# Reading the interface between a minibinder and a DUF3126 protein

Our target is a DUF3126 domain-containing protein from Alphaproteobacteria: MNASDTAKVQRYLRQRFGNNKLSIARRENKEDSADLMLEDEFIGVVFQDNEDGETCYHVQISILEEDLDDTV

We start from this 74-residue minibinder: PSRLERARARRRFLKSAHETTLEWLRDAQGMPPSKANRRRILRYKAIAKSLLKKYLAAVKVEKIEEKIEAAENN

Co-folded model of the target and the binder:
């Protein structure tokens, strides 16, 4: 993902979820994907979908069982 | 875009996303062990598995739409 698209998606996610610690980490030579980070932790992937002549973005977050709190 | 064109676009996207996730999984598996890297590997594995299931379903949908368009053009 280029820097401009990355900044726009990051701003949208931060605003929509009310969390300025969300960030998108770009990878070199990857035009259509990036890592989603919360502070310093990798939590998921952002995909840019251009395949039907329109652009949209998919965010996939993995929740690990070990992160679920048993305490009430 | 036609239903067939949309089905092909979705299949191509899912294939590309799955291939990218597998590449990143392999990169992570080549890194030194750490708690953070173990969790990264588990997340990429889960994402890759989900994308593969969606990709296989999209291939079936594309084949159905190809048959429909072939029948409509005859």
């Amino acid at each position: 993902m280029n820097a401009s698209d990355t900044a726009k998606v990051q701003r949208y996610l931060r605003q929509r979820f009310g969390n300025n610690k969300l960030s998108i980490a770009r990878r070199e030579n990857k035009e259509d994907s990036a890592d989603l980070m919360l502070e310093d932790e990798f939590i998921g992937v952002v995909f840019q979908d251009n395949e039907d002549g329109e652009t949209c973005y998919h965010v996939q977050i993995s929740i690990l069982e070990e992160d679920l709190d048993d305490t009430v | 875009p036609s239903r067939l064109e949309r089905a092909r676009a979705r299949r191509r996207f899912l294939k590309s996303a799955h291939e990218t996730t597998l590449e990143w999984l392999r990169d992570a598996q080549g890194m030194p062990p750490s708690k953070a890297n173990r969790r990264r590997i588990l997340r990429y594995k889960a994402i890759a598995k989900s994308l593969l299931k969606k990709y296989l379903a999209a291939v079936k949908v594309e084949k159905i739409e190809e048959k429909i368009e072939a029948a409509e053009n005859n």

Let's get to know the site. The binder lays two helices across the target's strands, where they meet hydrophobic F42, V45 and F47, with L64 in a neighbouring loop. Around these, the target carries charges: basic R27 and K30, and acidic groups including D49, E51, E41, E66 and D67.

Every structure and outcome I describe is a computed prediction, and none has been tested in the lab. Each mutant is made from the best design so far, which I call the parent, and is compared with it. Mutations are always in the binder.

## The helices over target F47 and F42

We begin with F13L+T20W. Binder F13 lies against target F47, D49, E51 and H58, while binder T20 touches target F47 and hydrogen-bonds to K30. A note on this pair: predicted binding goes down sharply. The mutant cannot be placed reliably on the target, so I can only guess that losing one ring and adding a larger one elsewhere spoils the fit.

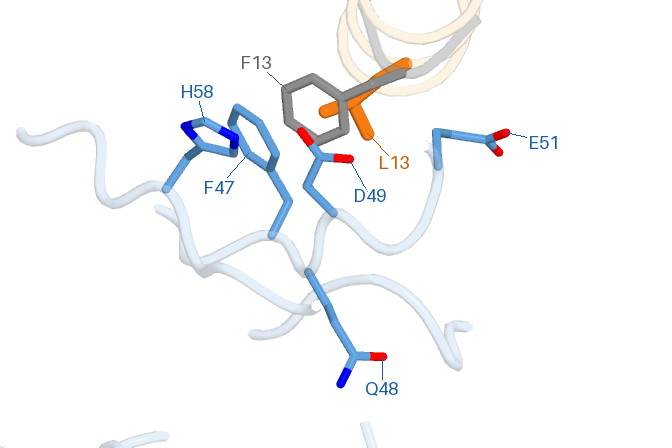
F13L near target F47, D49 and H58, with the old side chain gray, the new one orange and target residues blue. Throughout, dashed lines are the polar contacts of just the one model drawn; a bond that most other predictions lack is treated as absent in the text.

Next comes F13M+R40K. The new position, binder R40, rests on target F42 and forms a salt bridge with D35, close to the like-charged R27. As a result of these mutations, predicted affinity decreases steeply. Again there is no dependable pose to inspect. Lysine keeps the charge, so I suspect the missing ring, though the two changes aren't separated.

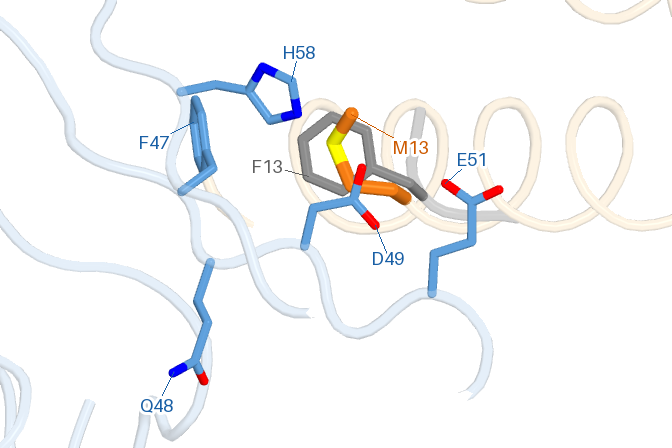
F13M beside target F47, D49, E51 and H58.

Now Y44G+L51S. Binder Y44 hydrogen-bonds to target R27 and D35 and covers F42 and V45; binder L51 meets target F47. The predicted verdict: a loss. Neither replacement keeps a steady contact, and binder T20 and W24 lose some of theirs. Stripping side chains probably leaves gaps, and glycine may also loosen the helix.

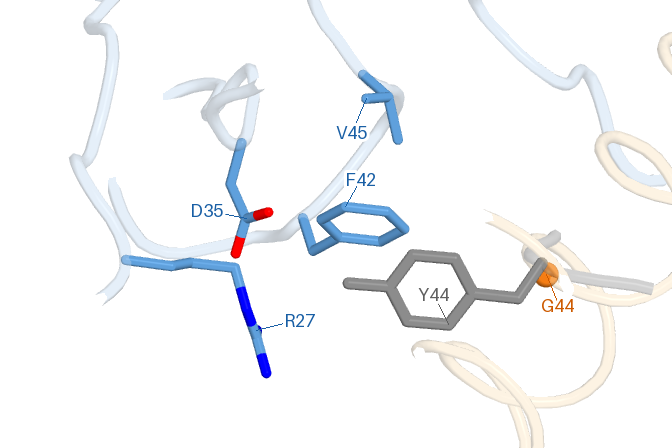
Y44G with target R27, D35, F42 and V45.

R40M+Y44L replaces both binder residues that contact target F42 while reaching toward R27 and D35. Here's my read: probably a large gain in predicted affinity. Both new side chains sit on target F42. Their predecessors' polar bonds vanish, as does the salt bridge from binder D27 to target R27. I infer that this patch suits plain hydrophobic cover, with no positive charge crowding target R27. This mutant becomes the parent.

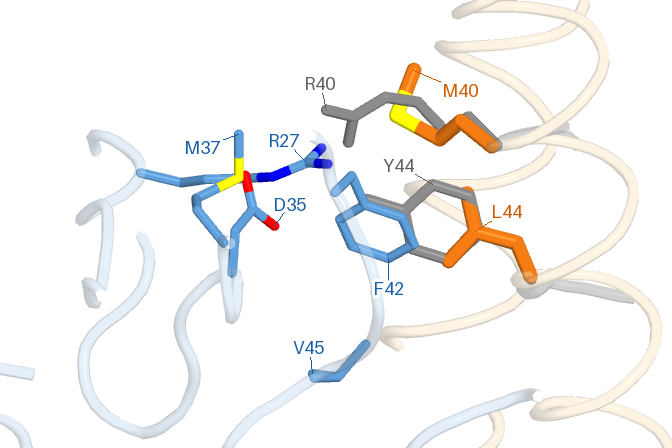
R40M+Y44L around target F42, with R27, D35, M37 and V45.

## Helix 2 near target S62, and its partners on helix 1

Take A9H+R43M. Binder A9 touches target E51 and D52. Binder R43 forms salt bridges with target E41 and D67, hydrogen-bonds to the backbone of F42 and S62, and lies along I43 and L64. The outcome for modelled engagement of the target is a loss. Methionine keeps the packing but gives up arginine's side-chain bonds, a plausible cost. Binder H9 gains a hydrogen bond to target D49, while binder R12 lets go of target E51.

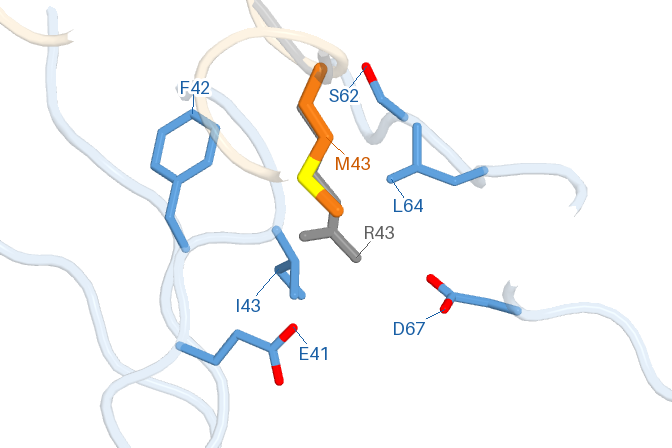
R43M among target E41, F42, S62, L64 and D67.

R43L+I47T changes that same arginine along with binder I47, which sits against target G44 and Q60. Note what happens: predicted binding goes down a long way. Leucine still touches target F42, S62 and L64, and threonine hydrogen-bonds to target S62. That new bond apparently cannot replace the arginine's network and the isoleucine's bulk.

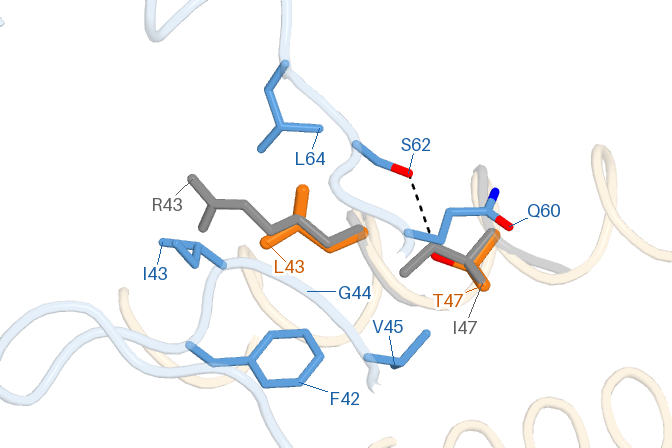
R43L+I47T facing target F42, G44, Q60, S62 and L64.

In F13A+R39T we return to the ring on target F47, and also change binder R39, which pairs with target E41, E66 and D67 and leans on L64. As a result, computed affinity decreases greatly. No trustworthy pose emerges. Removing aromatic packing and charge pairing together may leave too little to position the binder.

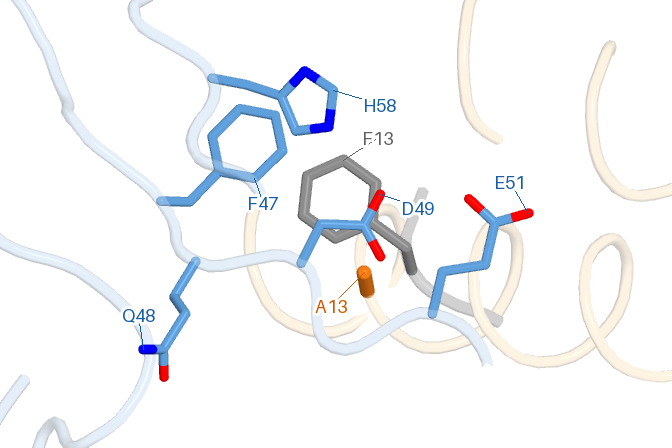
F13A next to target F47, D49, E51 and H58.

What about D27E+S50V? Binder D27 only grazes target R27 in this parent, and binder S50 hydrogen-bonds to target Q60. The predicted verdict: neutral. The longer glutamate makes a salt bridge with target R27, and valine trades the hydrogen bond for packing against target Q60. These effects may be small or may cancel; neither mutation is kept.

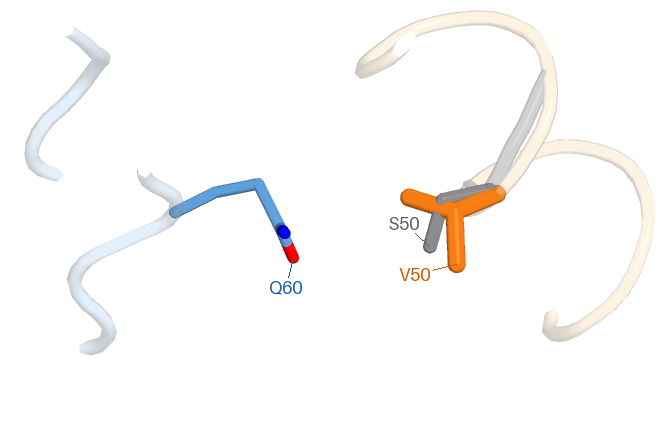
S50V opposite target Q60.

## The aromatic face of helix 1

F13R+W24Q changes two rings: binder F13, by target F47, D49 and H58, and binder W24, which spans target R27, K30, S33, A34 and V45. My read is probably a large loss in predicted affinity. Arginine bonds to target D49 and H58, and glutamine to target D35, but their positions lose contact with target F47 and V45. Polar bonds seem a poor exchange for that hydrophobic cover.

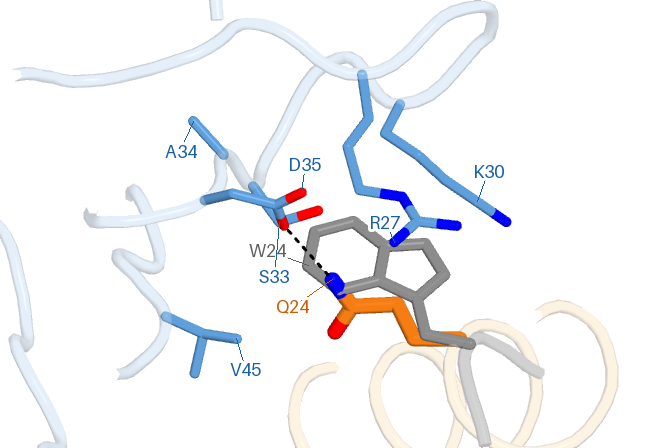
W24Q amid target R27, K30, S33, D35 and V45.

F13W+R39Y enlarges the ring beside target F47 and replaces the arginine facing target E41, E66 and D67. The outcome for predicted engagement is a heavy loss. Tryptophan keeps the same neighbours, while tyrosine lies against target L64 and E66 without any salt bridge. Lost charge pairing is my first suspect, although the larger ring could also fit less well.

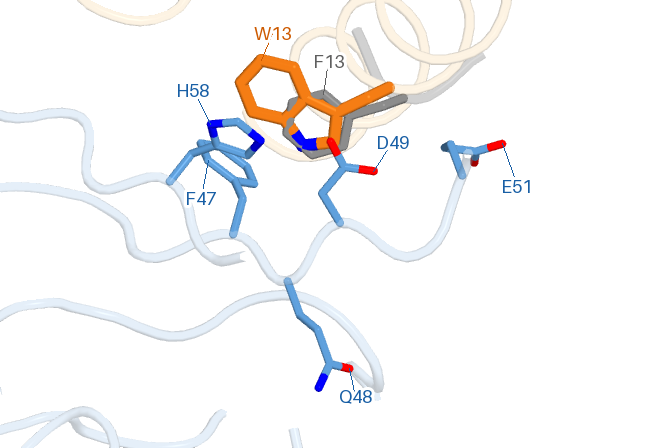
F13W alongside target F47, D49, E51 and H58.

Consider A17T+I47Y. Binder A17 touches target F47, and binder I47 meets target G44 and Q60. A note on this mutant: expected binding drops sharply. Both new residues contact target F47, with tyrosine also on V45 and Q60. However, binder L51 loses target F47, and binder T20 and W24 lose contacts with target K30. The added bulk may be displacing its neighbours.

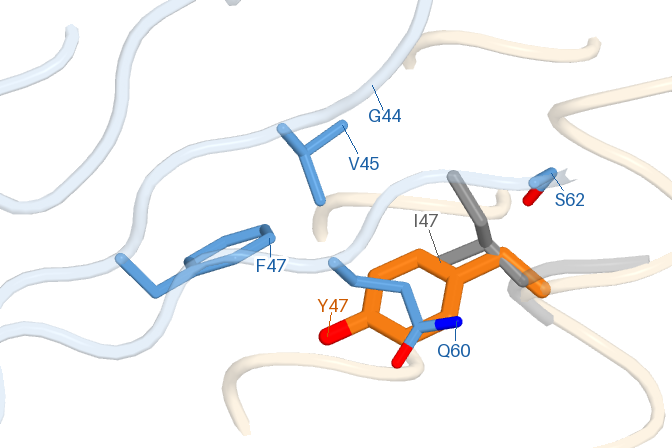
I47Y over target G44, V45, F47, Q60 and S62.

W24Y+A57V alters the ring lying across target R27, K30, S33, A34 and V45, plus binder A57, which has no lasting target contact. As a result, predicted affinity increases. Tyrosine stays against target R27, K30 and V45 and hydrogen-bonds to S33. Binder D27 regains its salt bridge with target R27, while binder T20 leaves target K30. A ring with a hydroxyl plausibly suits this partly polar patch, though binder V57, still away from the target, could contribute indirectly. Both mutations enter the parent.

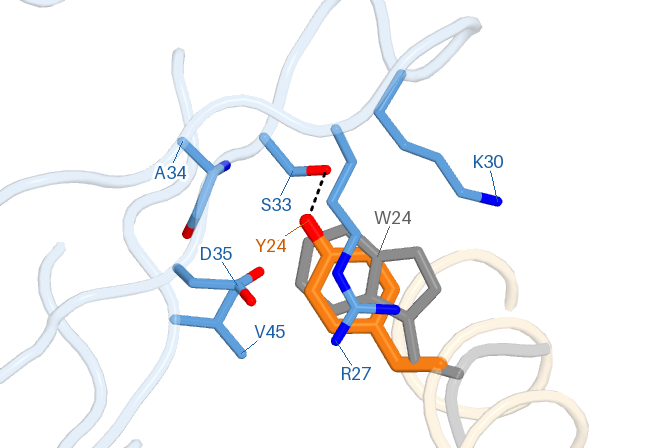
W24Y with target R27, K30, S33, A34 and V45.

Now Y24W+M40A, changing the tyrosine bonded to target S33 and the methionine on target F42. The computed verdict: a large loss. Tryptophan recovers its earlier contacts without that hydrogen bond, and alanine scarcely reaches target F42. Since tryptophan served in the previous parent, I suspect uncovering F42 adds substantially to the cost.

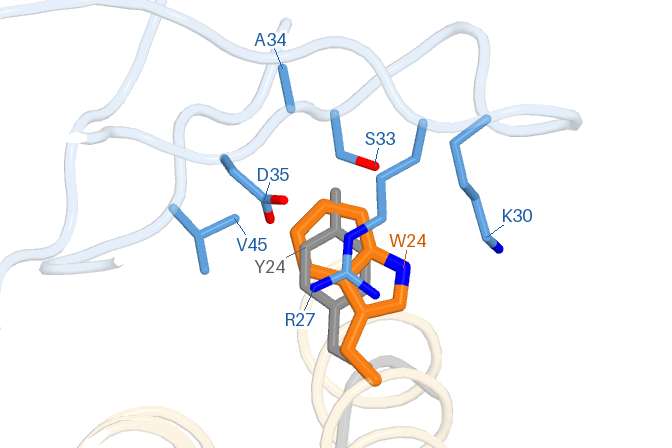
Y24W, from Y24W+M40A, near target R27, K30, S33 and V45.

Y24W+I47H pairs the same reversal with a change to binder I47, now resting on target Q60. Here's my read: probably a big loss in modelled affinity. The bond to target S33 goes, while histidine hydrogen-bonds to target S62, and binder R43 loses its own backbone bond to that serine. Histidine may disturb this network, or cost more to strip of water than it repays.

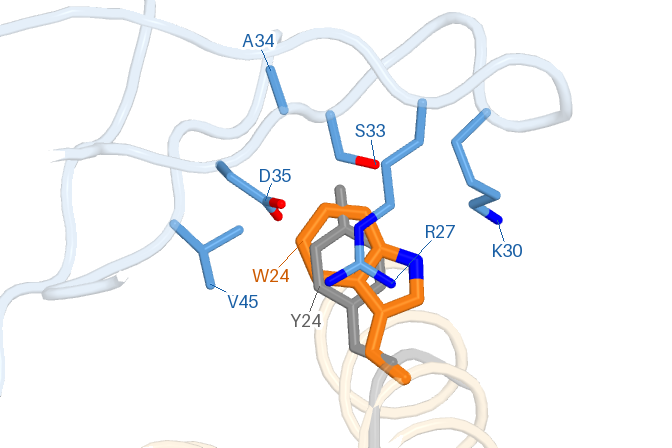
Y24W, from Y24W+I47H, beside target R27, S33, A34 and V45.

F13L+Y24F replaces the ring against target F47, D49 and H58 and removes the hydroxyl that meets target S33. For predicted engagement, the outcome is a major loss. Leucine retains only target D49; phenylalanine keeps tyrosine's packing without its hydrogen bond. Binder A9 and R12 lose contacts too, suggesting that this end of helix 1 sits less snugly.

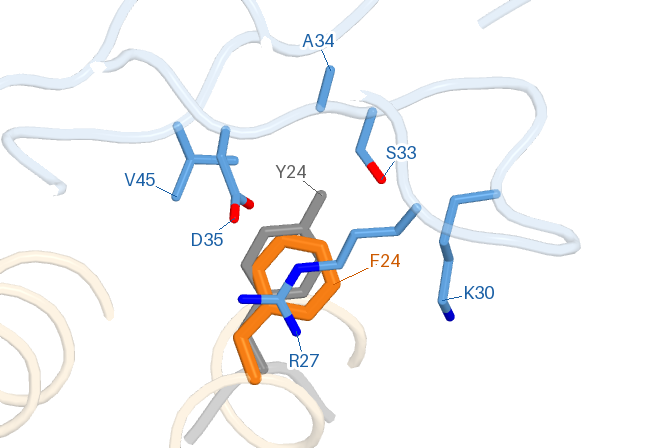
Y24F among target R27, K30, S33 and V45.

## Charged contacts around the site

In R43N+K54F, we change the arginine tied to target E41, D67 and the nearby backbone, and binder K54, which just brushes target Q60. Note the result: predicted binding goes far down. Asparagine hydrogen-bonds to target S62 and touches F42 and L64, but makes no salt bridges; phenylalanine finds no stable partner. Position 43 appears to need arginine's reach and charge.

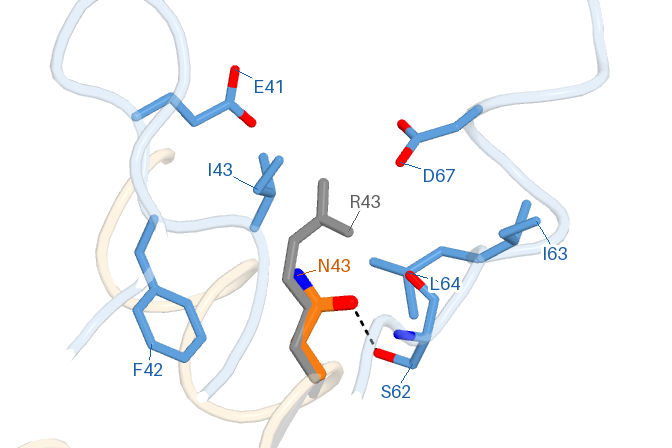
R43N surrounded by target E41, F42, S62, L64 and D67.

F13R+K54Q changes that lysine by target Q60 together with the ring on target F47. As a result, expected affinity decreases. Glutamine remains at the fringe. Arginine again forms a salt bridge with target D49 and a hydrogen bond with H58, but leaves F47, which again suggests that the hydrophobic contact is worth more.

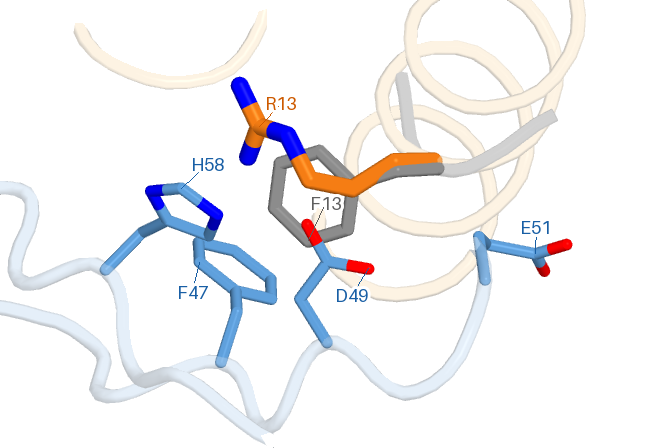
F13R facing target F47, D49, E51 and H58.

Next, R6K+R38H. Binder R6 lightly touches target D52, and binder R38 has a salt bridge with target E66. The predicted verdict: neutral, so the parent stays. Lysine keeps the glancing contact, while histidine loses the bridge. That bridge may be dispensable because binder R39 also pairs with target E66.

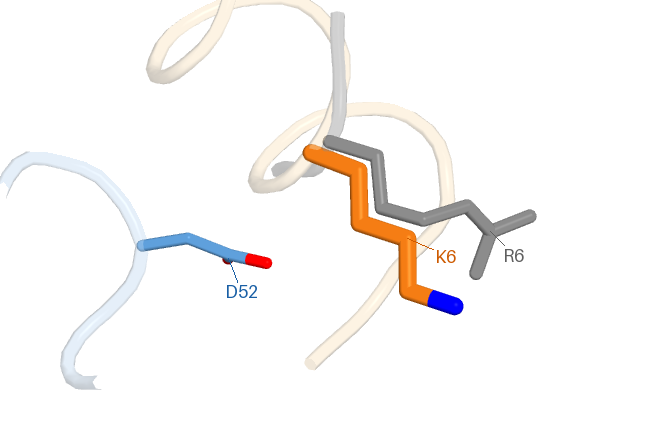
R6K near target D52.

P1G+E23R changes the binder's first residue, which skims target D52, and reverses the charge of binder E23, paired with target K30. My read: probably no real difference in predicted affinity, and neither mutation is kept. Glycine makes no steady contact, and arginine finds target E31 instead. One exposed salt bridge seems to stand in for another.

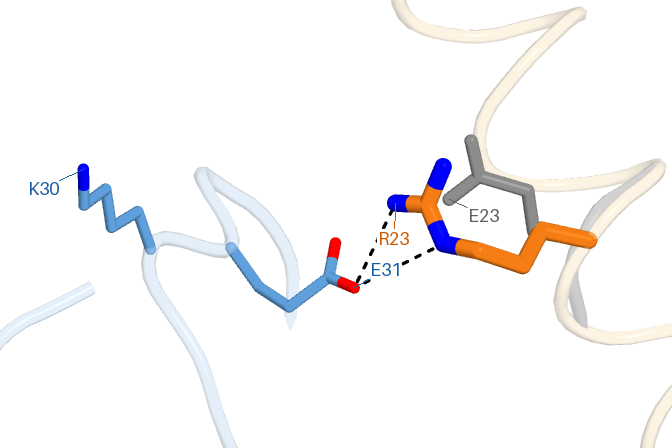
E23R with target K30 and E31.

## The interface as a whole

The best design carries W24Y+R40M+L44 in the interface, that leucine coming from Y44L, together with A57V outside it, and is predicted to bind far better than the start: PSRLERARARRRFLKSAHETTLEYLRDAQGMPPSKANRRMILRLKAIAKSLLKKYLVAVKVEKIEEKIEAAENN

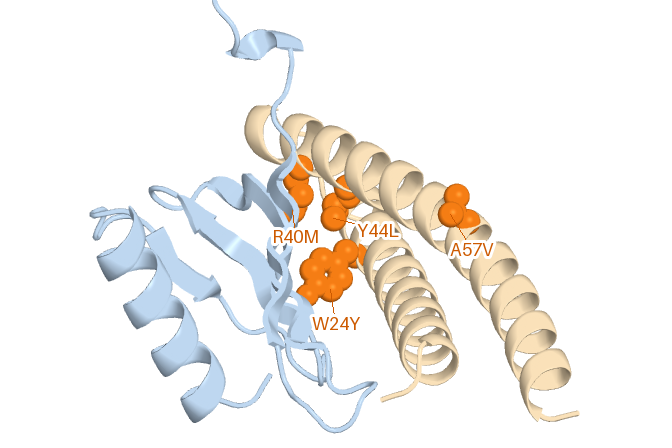
The final complex, with the target pale blue, the binder pale orange and side chains that differ from the start as orange spheres.

So what does this target want? The mutations come in pairs, so my conclusions about single positions are inferences.

On binder helix 1, the predictions favor phenylalanine at 13, against target F47, and tyrosine at 24, covering target V45 while bonding to S33. Every mutant that replaces F13 fares worse, even with another aromatic. On helix 2, they favor hydrophobic methionine and leucine at 40 and 44 over target F42, isoleucine at 47, and arginines at 39 and 43 facing the acidic patch of target E41, E66 and D67. Binder positions 1, 6, 23, 27, 38 and 50 appear to tolerate the changes tried.

The predictions argue against neutralizing those two arginines, shrinking the side chains over target F42 to alanine or glycine, putting polar or bulky residues at binder position 47, and trading the rings of helix 1 for extra polar bonds.